Q: A loop valine on this target, a DUF7344 domain-containing protein, sits among the aromatic side chains of a 93-residue minibinder.

The target is: MSQPNMMDERARSIDLTTSDRHRLLADDRRRLVLDILAGTTTPVDLEELAAGIAAREDGVNTPDEGGADRVATTLHHHHLPKMADMYVLEYDPKTNVIRPSGVSLDDVRPGDIDIE

The binder starts as: SEARRKERLARNKKIQKKQFKAFRKMGLEEAKTEEEKKRVEEGVKRLEEKVKDNVVPPYILFYRLSKIALEALSPESAKELIERFAEFFRKLM

Predicted structure:
């Protein structure tokens, strides 16, 4: 082990274990979250993110009004808290605001993770 | 990677510019009254100002622009605009 115990906070947000990376990428919606947030630094809200995921899953201009609401519920209760615990995004569940951390799907693919 | 991130930001910014341009053109074509044309113009201008120096994810910008259609136009005109814009967006992406 060559690193001191005081790690850079930013480096920790993208330094996932192999197990954490597999858990993160096992779900299609978590992969879509990362892809939609890729290349932006602006906050987004839950409603907008859910609409974007629904559009990715079913196509834009899809008449499934319940799809976006169900996506939002699953993101709020399950995916966003899990992803925030892995430091790949920030989620405030009181305001439903998501802040990207700069992590993209390319950053968490197998072979890109450091091993300690 | 940082290079990969910069490429994605540049791509999204290019898509964003095309979305604004196409939506504004289509929205002015679908508006049936001068009041509707003004609401489309003002809505797009306000959103452009809010976004200004930022890069917004393409699917989220699609959602925001679609809301402008619903606010600015009759339900029938808004539906037509959103359908046209969705066809444009699918080809862009």
């Amino acid at each position: 082990m060559s690193q001191p115990n005081m790690m850079d906070e930013r480096a920790r947000s993208i330094d996932l274990t192999t197990s954490d990376r597999h858990r993160l990428l096992a779900d299609d919606r978590r992969r879509l979250v990362l892809d939609i947030l890729a290349g932006t630094t602006t906050p987004v809200d839950l409603e907008e993110l859910a609409a974007g995921i629904a559009a990715r899953e079913d196509g834009v201009n899809t008449p499934d009004e319940g799809g976006a609401d169900r996506v939002a519920t699953t993101l709020h209760h399950h995916h966003l808290p899990k992803m925030a615990d892995m430091y790949v995004l920030e989620y405030d569940p009181k305001t439903n605001v998501i802040r990207p951390s700069g992590v993209s799907l390319d950053d968490v693919r197998p072979g890109d993770i450091d091993i300690e | 990677s940082e290079a990969r991130r910069k490429e994605r930001l540049a791509r999204n910014k290019k898509i964003q510019k095309k979305q604004f341009k196409a939506f504004r053109k289509m929205g002015l074509e679908e508006a049936k009254t001068e009041e509707e044309k003004k609401r489309v113009e003002e809505g797009v201008k306000r959103l452009e100002e809010k976004v200004k120096d930022n890069v917004v994810p393409p699917y989220i910008l699609f959602y925001r622009l679609s809301k402008i259609a619903l606010e600015a136009l009759s339900p029938e005109s808004a539906k037509e605009l959103i359908e046209r814009f969705a066809e444009f967006f699918r080809k862009l992406m």

How should I read the mutations?

A: All structures and binding changes are computed predictions, not measurements. Mutations are in the binder, and the residues they touch, such as that valine, Val60, are the target's. Each round builds on the working design, the best so far, and is compared with it.

Q: What comes of tyrosine 59 to histidine and tyrosine 63 to glutamate, in helix 3?

A: Tyr59 rests on Gly52, Ala55, Arg56 and Val60, and Tyr63 on Glu47, Glu48 and Ala51. The pair is expected to reduce affinity. His59 keeps Ala55 and Arg56, while Glu63 keeps only Ala51, perhaps repelled by the target's glutamates.

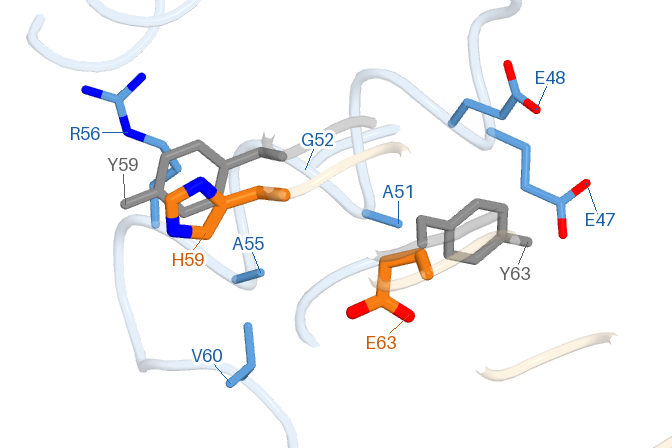
Tyrosine 59 to histidine and tyrosine 63 to glutamate (old gray, new orange), with target Glu47, Glu48 and Arg56 in blue. Throughout, dashed lines are the polar contacts of just the one model drawn; the description keeps to bonds found in a majority of the models.

Q: And glutamate 2 to proline with leucine 70 to glutamine?

A: Neither original residue touches the target steadily. This is expected to be a stronger binder and becomes the working design. Gln70, in helix 3, reaches Pro63, possibly extending the interface, though Pro2 may also contribute.

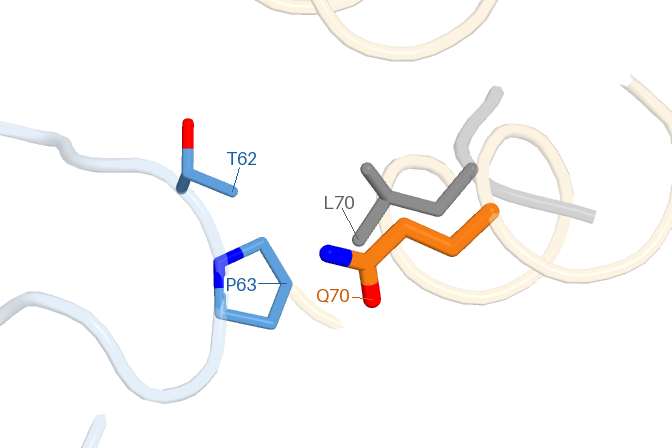
Leucine 70 to glutamine, near target Thr62 and Pro63.

Q: Leucine 9 to methionine, tyrosine 63 to tryptophan and lysine 67 to arginine?

A: Leu9 touches Gly39 through Thr41, Tyr63 meets Glu48, Ala51 and Pro63, and Lys67 touches Pro63 and pairs with Asp64. These are expected to reduce affinity sharply. Met9 keeps only Gly39, Trp63 trades Pro63 for Glu47, and Arg67 disengages, probably loosening the hold on both target loops.

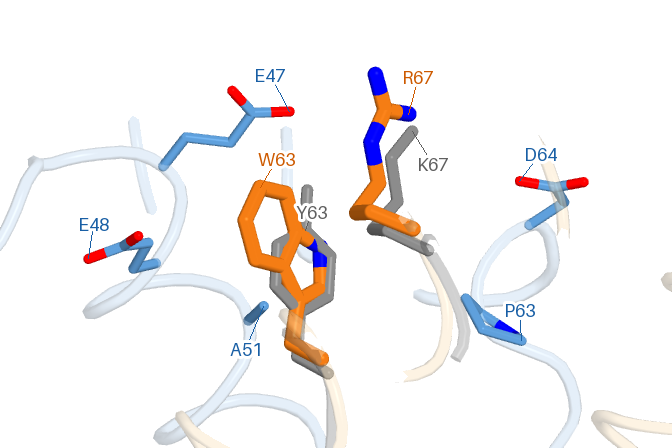
Tyrosine 63 to tryptophan and lysine 67 to arginine, near target Glu48, Pro63 and Asp64.

Q: What about arginine 5 to threonine and serine 66 to tyrosine?

A: Arg5 grazes Ala38 and Gly102, and Ser66 lies against Pro63. A weaker binder is expected. Thr5 brushes Ser104. Tyr66 keeps Pro63, but binder Lys67 and Gln70 lose it, suggesting crowding.

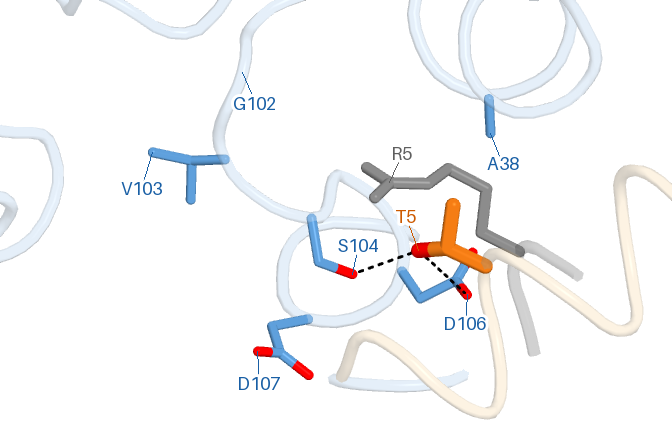
Arginine 5 to threonine, near target Ala38, Gly102 and Ser104.

Q: Serine 1 to glycine with phenylalanine 62 to glycine?

A: Ser1 makes a backbone hydrogen bond to Asp107, and Phe62 covers Val60. This is expected to be a much weaker binder. Gly1 only skims Asp106, and Gly62 loses Val60. Glycine probably removes hydrophobic packing and destabilizes helix 3.

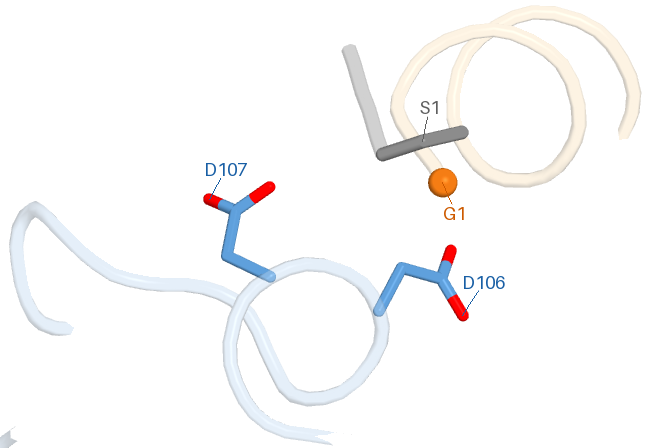
Serine 1 to glycine, near target Asp106 and Asp107.

Q: How do asparagine 54 to aspartate and isoleucine 60 to methionine fare?

A: Asn54, in a loop, hydrogen-bonds to Thr41 and touches Thr42, while Ile60 meets Val44 and Glu48. They are expected to reduce affinity greatly. Asp54 retains only Thr42, and Met60 keeps both partners. Added negative charge near an acidic target, or methionine's different shape, may be responsible.

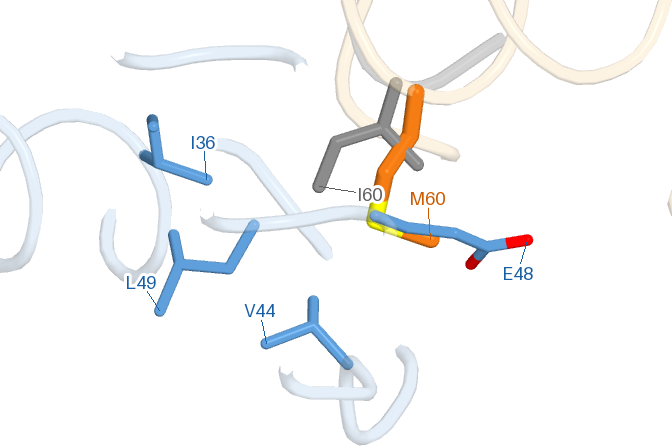
Isoleucine 60 to methionine, near target Val44 and Glu48.

Q: Serine 66 to isoleucine and phenylalanine 89 to valine?

A: Ser66 touches Pro63, and Phe89, in helix 4, leans on Val60. A far weaker binder is expected. Val89 hardly reaches Val60, and Ile66 holds Pro63 while binder Tyr63, Lys67 and Gln70 lose it. One replacement seems too small, the other too bulky.

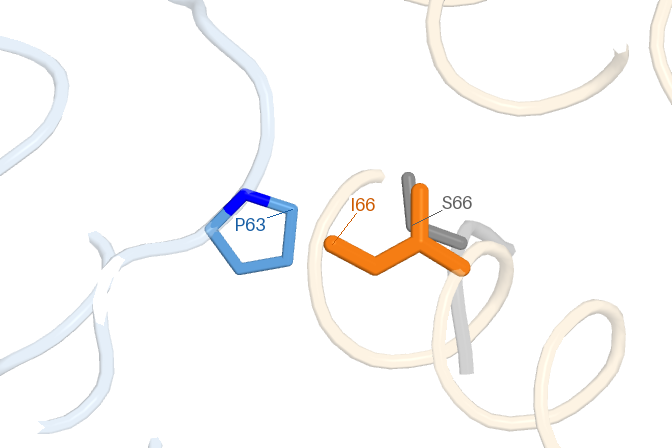
Serine 66 to isoleucine, beside target Pro63.

Q: Arginine 8 to isoleucine, asparagine 54 to glycine and arginine 90 to lysine?

A: Arg8 salt-bridges Asp35, Asn54 bonds to Thr41, and Arg90 touches Val60. Affinity is expected to stay similar, so the working design stands. Ile8 settles on Ala38, while Gly54 and Lys90 make only faint contact. The old interactions may be dispensable, or offset by the new packing.

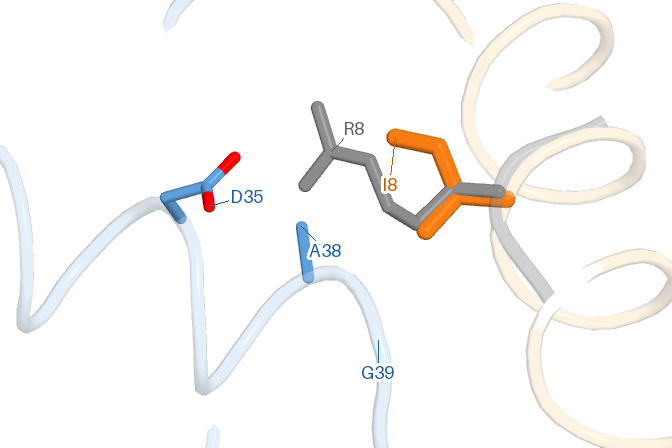
Arginine 8 to isoleucine, near target Asp35 and Ala38.

Q: What of leucine 9 to valine, tyrosine 59 to arginine and arginine 64 to asparagine?

A: Leu9 lines Gly39 through Thr41, Tyr59 spans Gly52, Ala55, Arg56 and Val60, and Arg64 salt-bridges Glu48. This round is expected to reduce affinity steeply. Val9 loses Thr40, Asn64 hydrogen-bonds to Glu48, and Arg59 keeps only Arg56, whose like charge probably repels it.

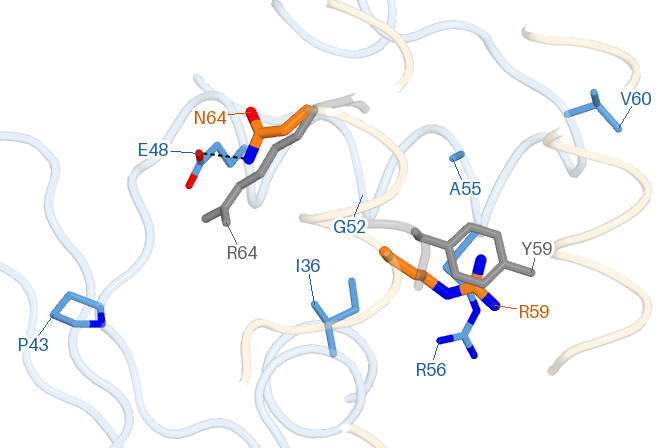
Tyrosine 59 to arginine and arginine 64 to asparagine, near target Glu48 and Arg56.

Q: Asparagine 12 to aspartate with glutamate 80 to lysine?

A: Asn12, in helix 1, hydrogen-bonds to Gly39's backbone, and Glu80 has no lasting contact. The pair is expected to enhance affinity and is carried forward. Asp12 grazes Ala38, and Lys80 stays unengaged, which explains little. The benefit may be indirect, as binder Ile60 gains target Ile36 and binder Arg64 bonds to target Pro43's backbone.

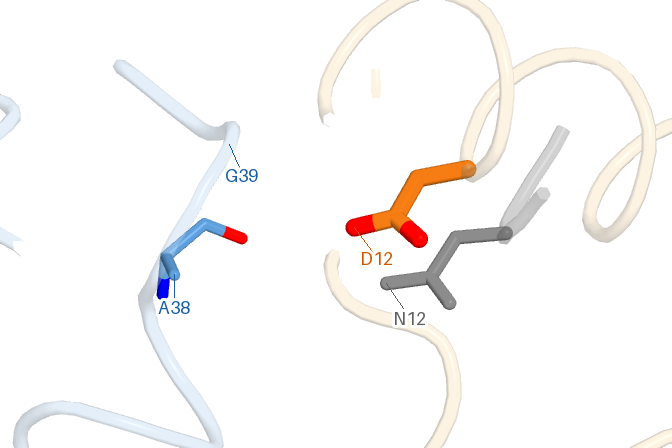
Asparagine 12 to aspartate, near target Ala38 and Gly39.

Q: Arginine 8 to leucine, alanine 86 to methionine and phenylalanine 89 to aspartate?

A: Arg8 now touches Ala38 and pairs with Asp106, while Ala86 and Phe89 meet Val60. This is expected to be a far weaker binder. No reliable bound arrangement emerges. Placing aspartate's charge against hydrophobic Val60 is a plausible cause.

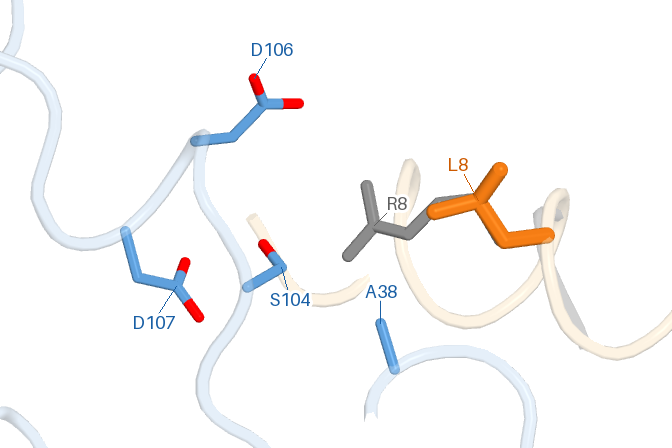
Arginine 8 to leucine, near target Ala38 and Asp106.

Q: And arginine 5 to leucine, tyrosine 59 to tryptophan and isoleucine 60 to histidine?

A: Arg5 skims Glu9 and Gly102, Tyr59 meets Ala55 and Arg56, and Ile60 nestles among Ile36, Val44 and Glu48. Together they are expected to reduce affinity severely. The binder cannot be placed with confidence, perhaps because the new rings fit poorly.

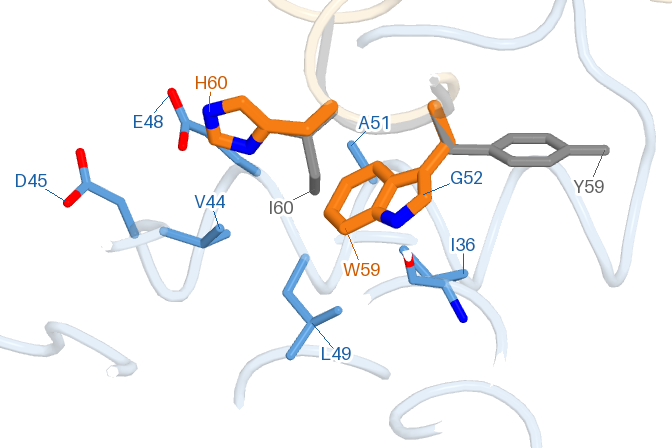
Tyrosine 59 to tryptophan and isoleucine 60 to histidine, overlaid on the earlier pose near target Ile36, Val44 and Gly52.

Q: Arginine 4 to threonine and proline 57 to serine, both in loops?

A: Arg4 brushes Asp112, and Pro57 sits on Leu37 and Thr40. Little change in affinity is expected, and the working design stays. Thr4 meets Asp106, while Ser57 touches Ile36 and makes backbone hydrogen bonds with Gly39 and Thr40. Losing binder Lys67's salt bridge to target Asp64 may offset this.

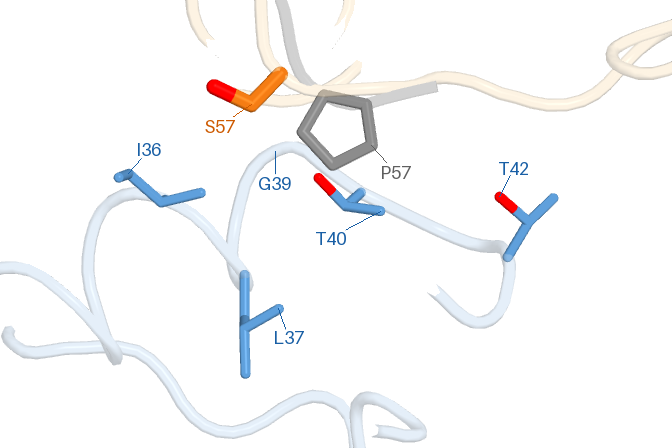
Proline 57 to serine, near target Ile36, Gly39 and Thr40.

Q: What if arginine 4 to threonine and proline 57 to serine come with arginine 8 to isoleucine?

A: Arg4 and Pro57 start as before, and Arg8 contacts Ala38 and Asp106. A stronger binder is expected, and all three join the working design. Ser57 repeats its bonds, Ile8 keeps Ala38, and binder Pro2 gains target Leu105 and Asp106. Only Ile8 distinguishes this from the previous round, so it apparently helps in this setting, perhaps by suiting nonpolar Ala38.

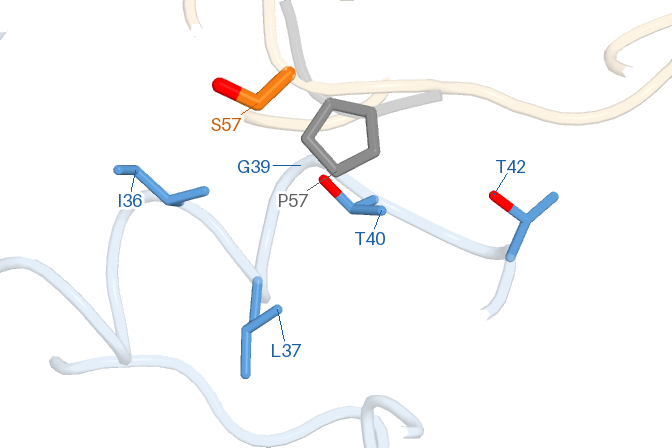
Proline 57 to serine, beside target Leu37, Gly39 and Thr40.

Q: Arginine 64 to glutamate and serine 66 to proline?

A: Arg64 holds Glu48 and Pro43's backbone, and Ser66 touches Pro63. These are expected to reduce affinity drastically. The modelled complex is uncertain, but Glu64 probably repels target Glu48, and proline may disrupt helix 3.

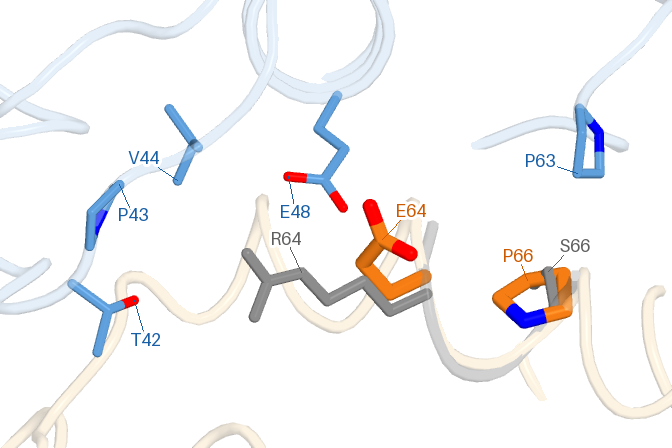
Arginine 64 to glutamate and serine 66 to proline, overlaid on the earlier pose near target Glu48 and Pro63.

Q: Threonine 4 to isoleucine with phenylalanine 62 to serine?

A: Thr4 grazes Asp106, and Phe62 covers Val60. This is expected to be a weaker binder. Ile4 rests against Asp106, but Ser62 merely brushes Asn61, again suggesting that Val60 needs hydrophobic cover.

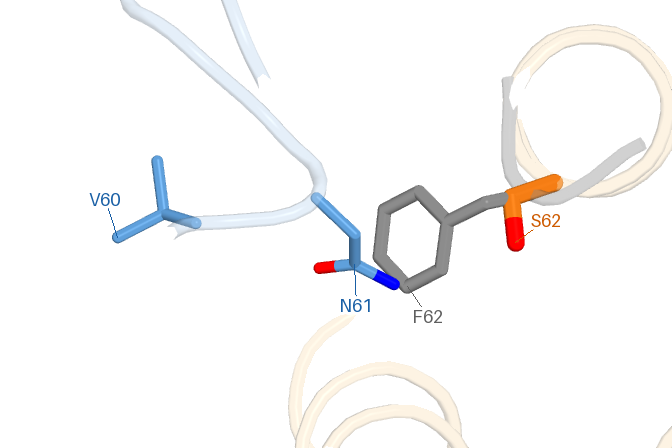
Phenylalanine 62 to serine, near target Val60 and Asn61.

Q: Serine 57 to aspartate and arginine 64 to isoleucine?

A: Ser57 engages Ile36, Gly39 and Thr40, while Arg64 holds Pro43 and Glu48. Affinity is expected to remain about level, so neither is kept. Asp57 gains a salt bridge to Arg56, possibly compensating for the one lost with Glu48, which Ile64 still touches.

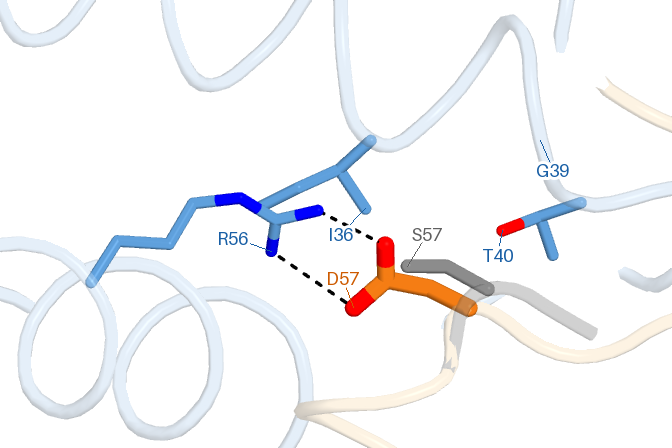
Serine 57 to aspartate, near target Ile36, Thr40 and Arg56.

Q: Which design comes out best?

A: The working design, carrying Pro2, Thr4, Ile8, Asp12, Ser57, Gln70 and Lys80, is expected to be a much stronger binder than the start, and its interface is confidently modelled.

Its sequence is: SPATRKEILARDKKIQKKQFKAFRKMGLEEAKTEEEKKRVEEGVKRLEEKVKDNVVSPYILFYRLSKIAQEALSPESAKKLIERFAEFFRKLM

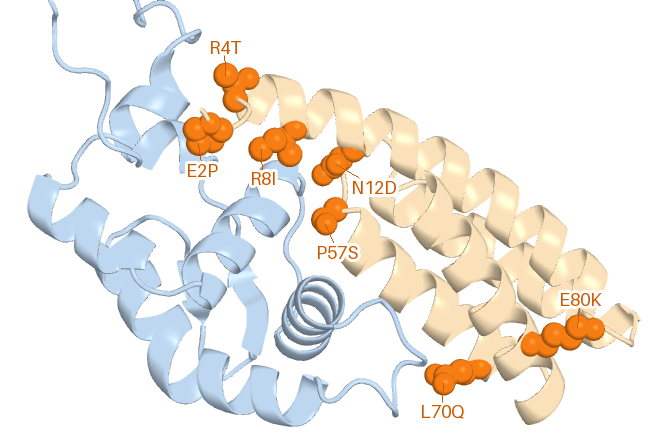
The final complex, with the target pale blue, the binder pale orange and changed side chains as orange spheres.

Q: What does this target want from a binder?

A: The predictions favor aromatic and hydrophobic packing: binder Phe62 and Phe89 over target Val60, Tyr59 and Tyr63 along the target helix from Glu47 to Arg56, and Ile60 against target Ile36 and Glu48. Around that core, they favor nonpolar Ile8 on target Ala38, a loop at binder positions 54 to 57 hydrogen-bonding along target Gly39 through Thr41, and a small Ser66 that leaves Lys67 and Gln70 room on target Pro63.

They disfavor shrinking the phenylalanines, bulk or proline at binder position 66, acids facing target Glu47 and Glu48, and positive charge beside target Arg56. Because the mutations come in groups, these preferences for single positions remain inferences.